Designing a minibinder for glycine cleavage system H protein

The target is glycine cleavage system H protein: MSRYFTEDHEWVDVDGDIGTVGISEYAQSQLGDIVFVDVPEDGKALSKGDEAAVVESVKAASDVYSPVSGNVLEGNSQLADDPSLVNSDAEGEGWFFKITLSDPSELETLMDETAYEAFVAKL

The starting binder is: GKVYAAAEIKYLSEKDGYYTYRVYYYFVDEKGEFIMEAKSKVKAKNEKELREGVAKKIRRFMKLAKRLLREREARNQ

Predicted structure:
């Protein structure tokens, strides 16, 4: 399992041809208390960089973009009942959606964890 | 109450004839007090499409900002 990050603070964990997507710990800390997440529908086709989800907090809203191209397998149904999972476990149980990758070479354009930590340190 | 919006647009990149911008949105009440902020990317071929894209995002985020203001006003009664 390998984890990659975008400059927009999305992460994707890749296991075979299935990616799990969420937002980073840094992103959730900047948003504040999260009250709503709009995850994509099962079967939705996404291209890298497409608007995939929306996250809303008590003070902010942000689009969440897909880090990879593919078809959505499922959204995280737990977030409808408990959006605070994104605050408490952004990079674990707070995932937004799973996607079947259509172009694994896109991962080469993303940051690994070390590169992302350096990127965040300069913000 | 009334909600006012401002947007700050910053150029990011160009690819295949499309320009991508980072847009920051700020929503305040009639007294200038903070309600909400938001951010998005807007991809456009020209200035007209940029203006239309930003306007569409403002309309979407405005609904949320108005809801937050109504909730704040209800708590302060």
């Amino acid at each position: 399992m390998s984890r990659y990050f975008t400059e927009d603070h999305e992460w994707v964990d890749v296991d075979g041809d299935i990616g799990t997507v969420g937002i980073s710990e840094y992103a959730q800390s900047q948003l504040g208390d999260i009250v709503f997440v709009d995850v994509p529908e099962d079967g939705k086709a996404l291209s890298k960089g497409d608007e995939a989800a929306v996250v809303e907090s008590v003070k902010a809203a942000s689009d969440v973009y897909s880090p990879v191209s593919g078809n959505v397998l499922e959204g995280n149904s737990q977030l409808a009942d408990d959006p605070s999972l994104v605050n408490s476990d952004a990079e674990g149980e707070g995932w937004f959606f799973k996607i079947t990758l259509s172009d694994p070479s896109e991962l080469e354009t993303l940051m690994d964890e070390t590169a992302y930590e350096a990127f965040v340190a300069k913000l | 109450g009334k909600v006012y919006a401002a947007a700050e647009i910053k150029y990011l990149s160009e690819k295949d004839g499309y320009y991508t911008y980072r847009v920051y949105y700020y929503f305040v009440d009639e007294k200038g007090e903070f309600i909400m902020e938001a951010k998005s990317k807007v991809k456009a071929k020209n200035e007209k499409e940029l203006r239309e894209g930003v306007a569409k995002k403002i309309r979407r985020f405005m609904k949320l900002a108005k809801r937050l203001l109504r909730e704040r006003e209800a708590r302060n009664q």

Nothing here has been measured; all structures and effects on binding are computed predictions.

1. The first variant makes the change Arg60Lys in the binder's helix, where arginine forms a salt bridge with target Asp63. Predicted affinity is about the same, and the starting design remains the reference. Lysine keeps that bridge and also reaches target Glu51, while binder Met36 gains contact with target Ala61. Either positive side chain appears adequate in this setting.

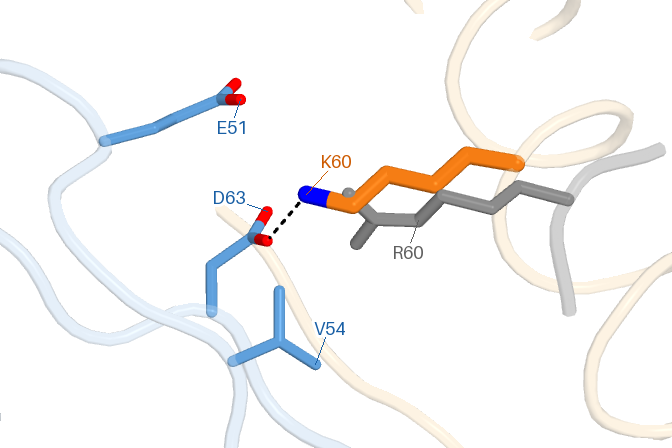
Arg60Lys, with the old side chain in gray, the new one in orange, and target Glu51, Val54 and Asp63 in blue. Dashes in these pictures mark polar contacts in a single prediction; the discussion ignores those that don't recur across predictions.

2. Glu37Phe and Ala38Leu alter the binder's third strand. Glu37 pairs its backbone with target Lys59 and Ala61 and touches target Ala60, while Ala38 rests against target Ala61. The variant is predicted to bind worse and has no reliable bound structure. Added bulk may disturb the strand pairing, though neither change is tested alone.

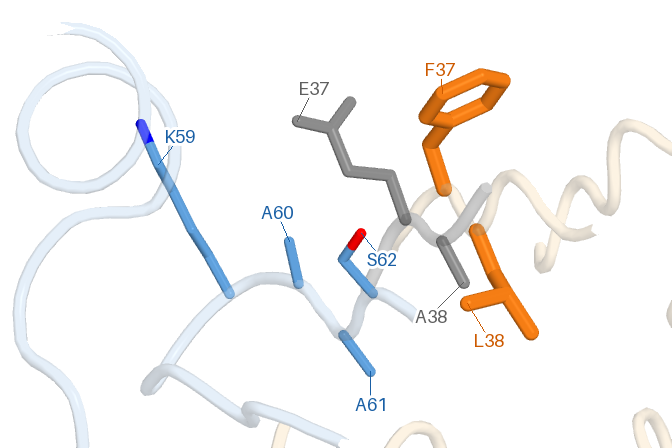
Glu37Phe and Ala38Leu beside target Lys59, Ala60, Ala61 and Ser62.

3. Arg22Asp, in the binder's second strand, comes with Phe61Tyr in the helix. The arginine forms a salt bridge with target Asp8, and the phenylalanine lies against target Ala61. Predicted affinity falls, and the binder's placement becomes uncertain. Repulsion from target Asp8 is plausible, but so is a cost for burying the tyrosine hydroxyl.

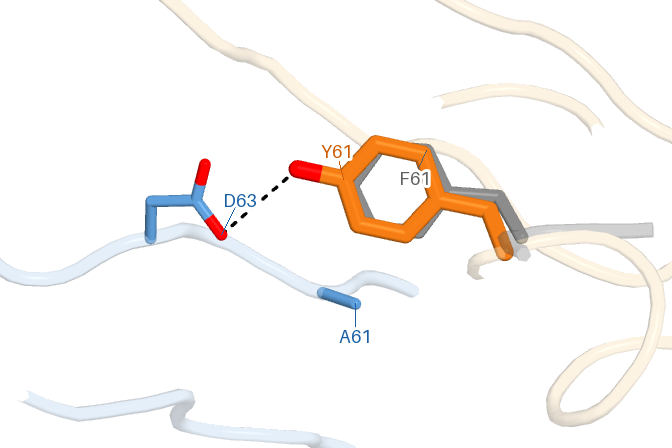
Phe61Tyr near target Ala61 and Asp63.

4. Arg22Lys and Glu37Asp shorten binder side chains while keeping their charges. Arg22 bridges to target Asp8, and Glu37 runs alongside target Lys59, Ala60 and Ala61. The pair is predicted to weaken binding, with no dependable complex to inspect. One possible cause is aspartate's low tendency to form strands.

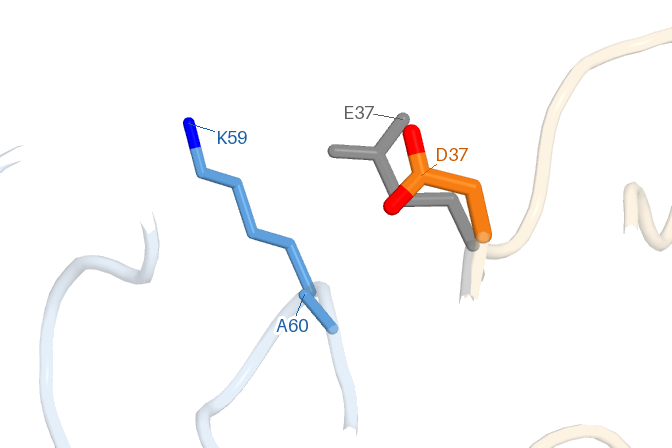
Glu37Asp beside target Lys59 and Ala60.

5. Leu64His replaces a leucine of the binder's helix that rests against target Glu56. Predicted affinity rises sharply, and this variant becomes the reference. Histidine keeps the packing and adds hydrogen bonds to target Glu56 and the backbone of target Ser57. Binder Met36 and Leu68 also gain contact with target Lys59 and Val58, respectively. The ring probably satisfies polar groups that leucine can only cover.

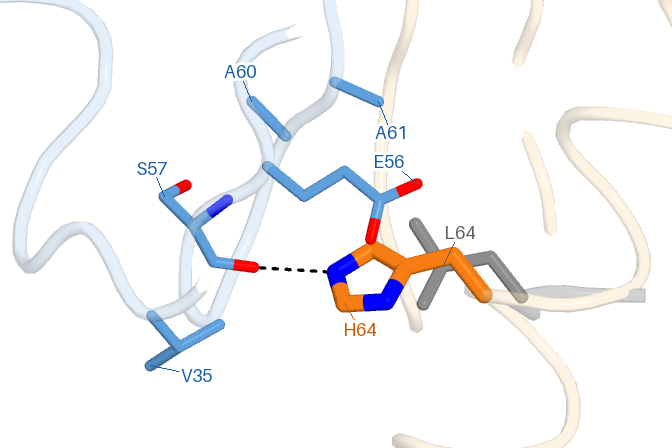
Leu64His among target Val35, Glu56, Ser57, Ala60 and Ala61.

6. Glu37Arg reverses a binder charge beside target Lys59, Ala60 and Ala61, and Leu68Lys replaces the helix residue touching target Val58. This variant is far inferior by the score and cannot be placed reliably. Arginine may repel target Lys59, and lysine may be a poor partner for the nonpolar valine.

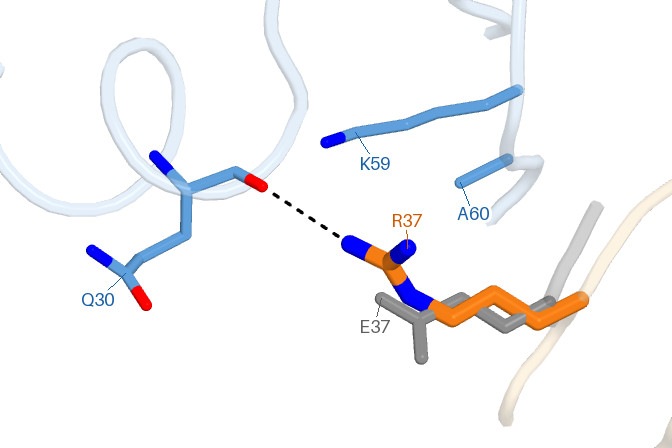
Glu37Arg near target Gln30, Lys59 and Ala60.

7. Arg60Lys returns, now in the binder carrying His64, where arginine still bridges to target Asp63. Predicted affinity falls steeply. Lysine keeps that bridge but does not reach target Glu51 as it does in variant 1. The contacts do not explain so large a loss; the effect seems to depend on the surrounding sequence.

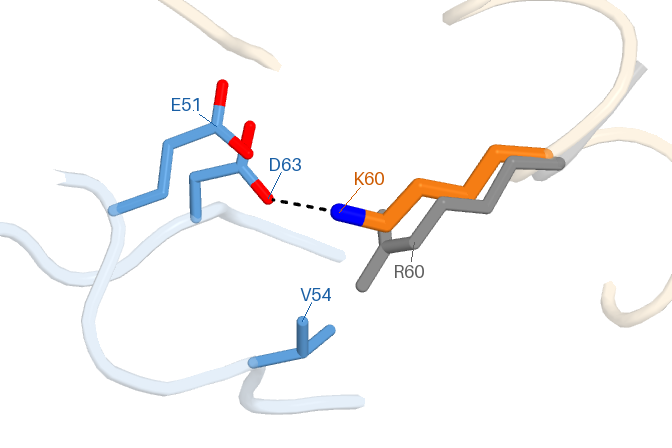
Arg60Lys facing target Glu51, Val54 and Asp63.

8. Ala38Leu and Phe61Asp change binder residues that meet target Ala61 from the strand and the helix. The variant is predicted to bind much worse, and its bound arrangement is unresolved. Leucine may crowd the site, while aspartate trades a nonpolar ring for a negative charge near target Asp63.

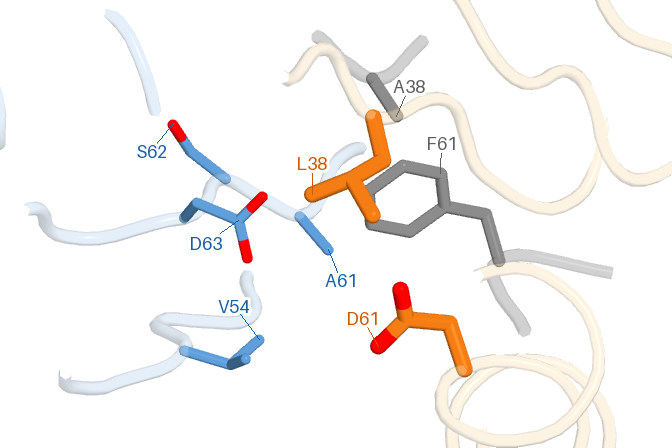
Ala38Leu and Phe61Asp with target Val54, Ala61, Ser62 and Asp63.

9. Lys41Tyr is combined with His64Met. In the binder's third strand, Lys41 bridges to target Asp8 and meets target Tyr65 through packing and a backbone hydrogen bond; His64 bonds to target Glu56 and Ser57. Together the changes are predicted to weaken binding greatly. No trustworthy complex emerges, but losing either lysine's charge or histidine's polar ring could be responsible.

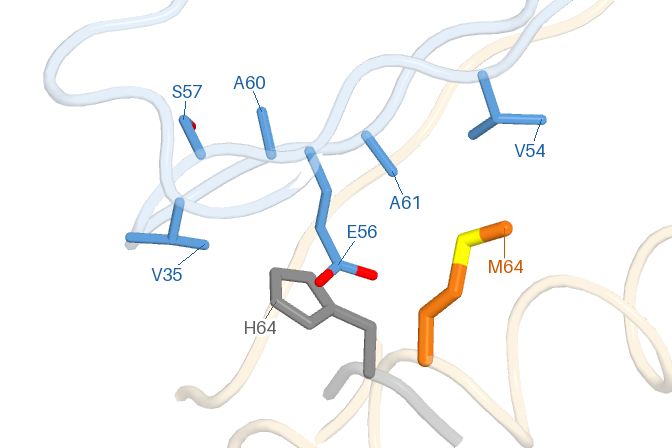
His64Met with nearby target residues including Glu56 and Ser57.

10. Phe61Trp enlarges the binder ring that lies against target Ala61. Predicted affinity is essentially unchanged, so the reference keeps phenylalanine. Tryptophan spreads across target Ala61, Ser62 and Asp63, suggesting that the site has room for a larger ring but gains little from it.

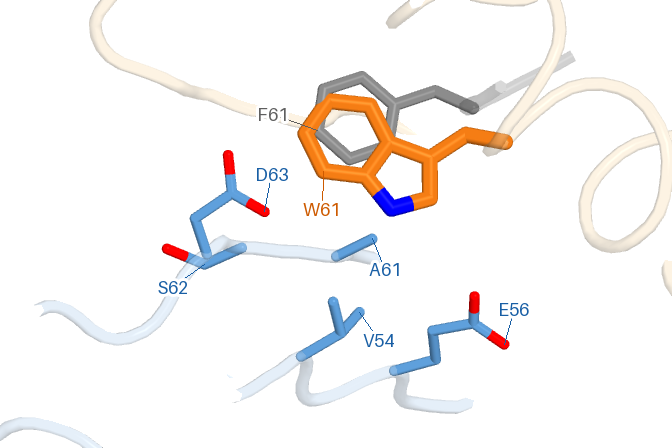
Phe61Trp with target Val54, Glu56, Ala61, Ser62 and Asp63.

11. Arg22Tyr and Lys39Tyr put aromatic rings on the binder's sheet. Arg22 bridges to target Asp8, while Lys39 pairs its backbone with target Ala61 and touches target Ser62. By the score, the variant is markedly inferior. Its position on the target is uncertain, and either lost positive charge or added bulk might be the cause.

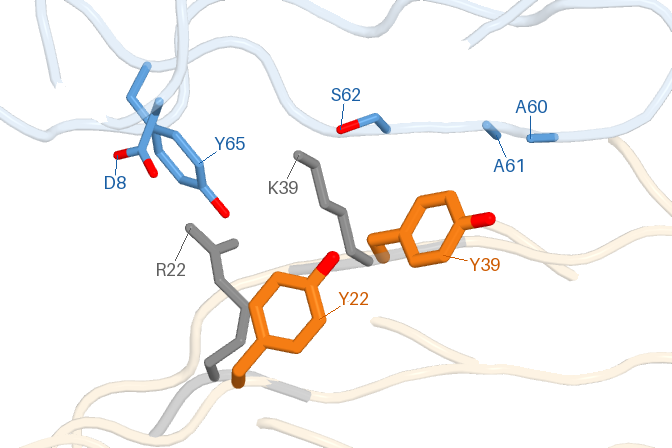
Arg22Tyr and Lys39Tyr with target Asp8, Ala60, Ala61, Ser62 and Tyr65.

12. Asn46Asp changes a binder loop residue with no lasting target contact, and His64Phe replaces the ring bonded to target Glu56 and Ser57. Predicted affinity falls a long way. Asp46 likewise makes no stable contact, and Phe64 still lies against target Glu56 but loses the hydrogen bonds. A ring alone thus seems insufficient, although the new loop charge may contribute.

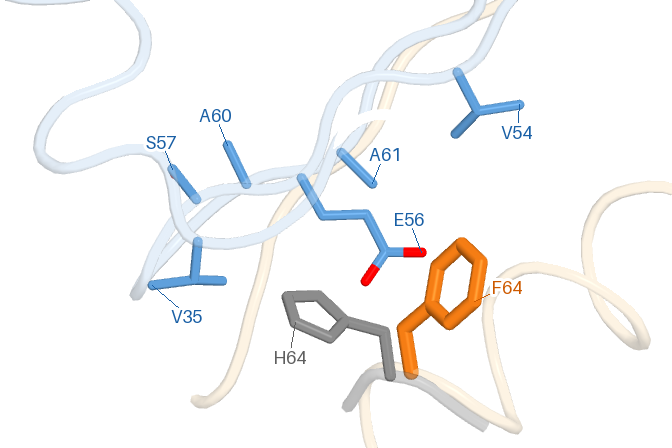
His64Phe with surrounding target residues including Glu56 and Ser57.

13. Tyr25Ile and Phe27Tyr lie in the binder's second strand, where neither original residue consistently touches the target. The variant is predicted to bind better and becomes the reference. The new residues also lack steady target contacts, but the third strand's interactions shift. Binder Lys39 gains backbone pairing with target Asp63, and binder Ser40 hydrogen-bonds to the same residue, while binder Glu37 and Ala38 lose their packing against target Ala60 and Ala61, respectively. One or both changes may act indirectly by adjusting how the sheet sits.

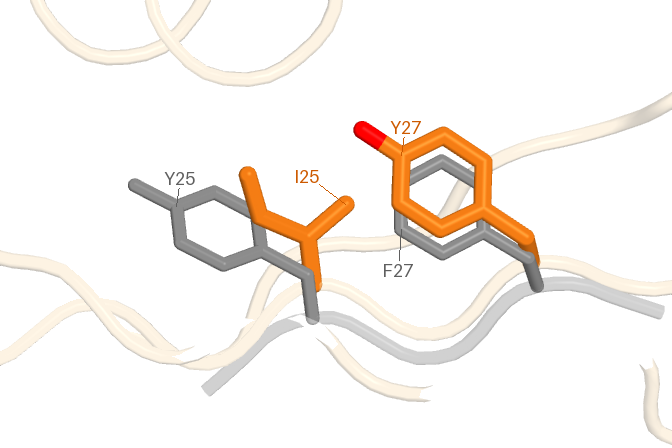
Tyr25Ile and Phe27Tyr, with no target residue close enough to draw.

14. Lys39Tyr is now paired with His64Asn. Binder Lys39 shares backbone hydrogen bonds with target Ala61 and Asp63, and His64 engages target Glu56 and Ser57. The combination is predicted to weaken binding severely. Tyr39 keeps the pairing, adds a backbone hydrogen bond to target Ser62, and touches target Leu31, Ala60 and Ser62. Binder Ser40 gains a hydrogen bond to target Tyr65, while binder Met36 loses contact with target Ala61. Asn64 holds target Glu56 but not Ser57. That missing bond may outweigh the added contacts, though the changes cannot be judged separately.

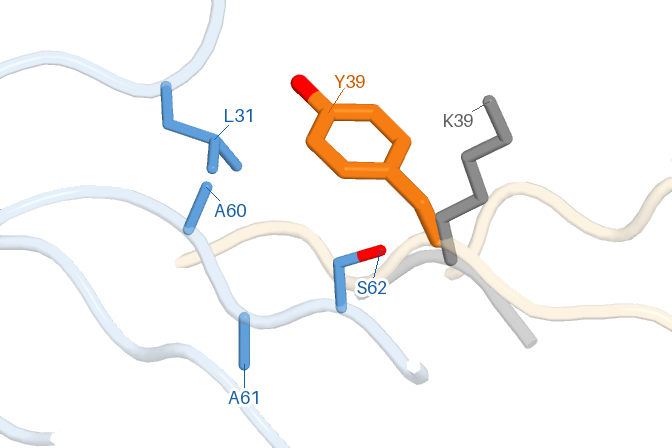
Lys39Tyr beside target Leu31, Ala60, Ala61 and Ser62.

15. Arg22Lys, alone this time, replaces the binder arginine that bridges to target Asp8. Predicted affinity holds roughly level, and the reference stays. Lysine forms the same bridge, so the charge appears to matter more than the group carrying it. This casts suspicion on Glu37Asp in variant 4, although the background differs.

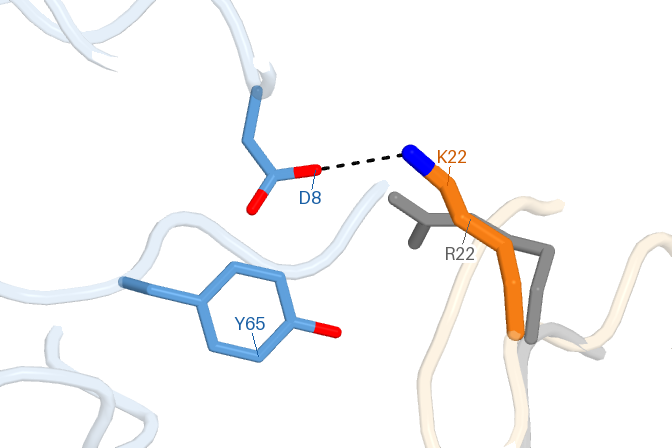
Arg22Lys near target Asp8 and Tyr65.

16. Lys45Arg accompanies Arg60Lys. Binder Lys45 sits in a loop without persistent target contact, and Arg60 in this reference bridges to target Glu51 and Asp63. The pair is predicted to strengthen binding and is carried forward. Arg45 has no regular target partner either, Lys60 keeps the bridges, and binder Phe61 gains contact with target Ser62. These small differences do not clearly explain the gain, and neither change can take sole credit.

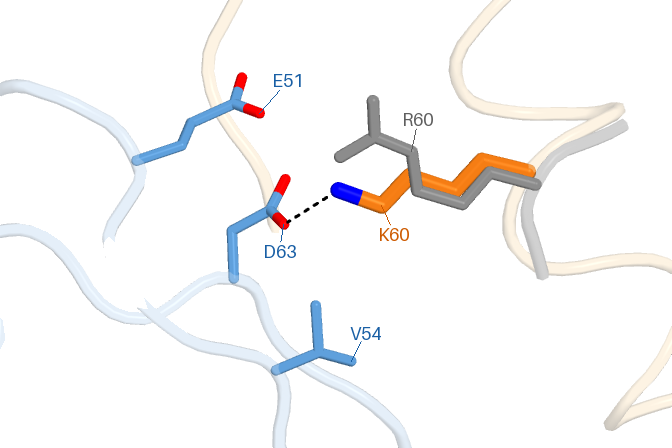
Arg60Lys opposite target Glu51, Val54 and Asp63.

The best design is variant 16, which carries Tyr25Ile, Phe27Tyr, Lys45Arg, Arg60Lys and Leu64His. It is predicted to bind far better than the starting design, and its interface is modelled with confidence.

Its sequence is: GKVYAAAEIKYLSEKDGYYTYRVYIYYVDEKGEFIMEAKSKVKARNEKELREGVAKKIRKFMKHAKRLLREREARNQ

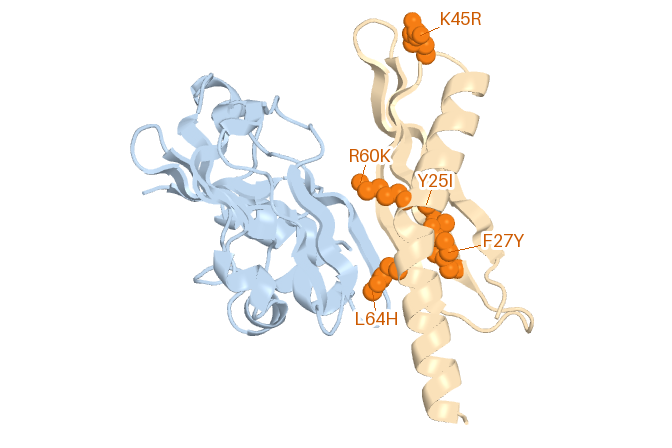
The final complex, with the target in pale blue, the binder in pale orange, and side chains that differ from the start as orange spheres.

The predictions favor a binder that lays a strand alongside target Lys59 to Asp63. The backbones of binder Glu37 and Lys39 make this pairing, supported by packing from Met36 and a hydrogen bond from Ser40. Positive side chains meet the surrounding acids: binder Arg22 and Lys41 face target Asp8, and binder Lys57 and Lys60 face target Glu51 and Asp63. Lysine can stand in at binder position 22, whereas the choice between lysine and arginine at 60 depends on context.

On the binder's helix, the clearest predicted preference is for histidine at 64, which both packs against target Glu56 and hydrogen-bonds to it and to the target Ser57 backbone. Binder position 61 accepts phenylalanine or tryptophan over target Ala61, and binder Leu68 supplies a nonpolar partner for target Val58. Changes outside the interface, such as Tyr25Ile with Phe27Tyr, can also help.

The predictions argue against replacing binder His64, removing the positive charge at 22 or 41, putting charge at 61 or 68, and introducing bulky residues at 37 to 39 or aspartate at 37. Each of these cautions rests on paired changes, so the cost of any one alone remains uncertain.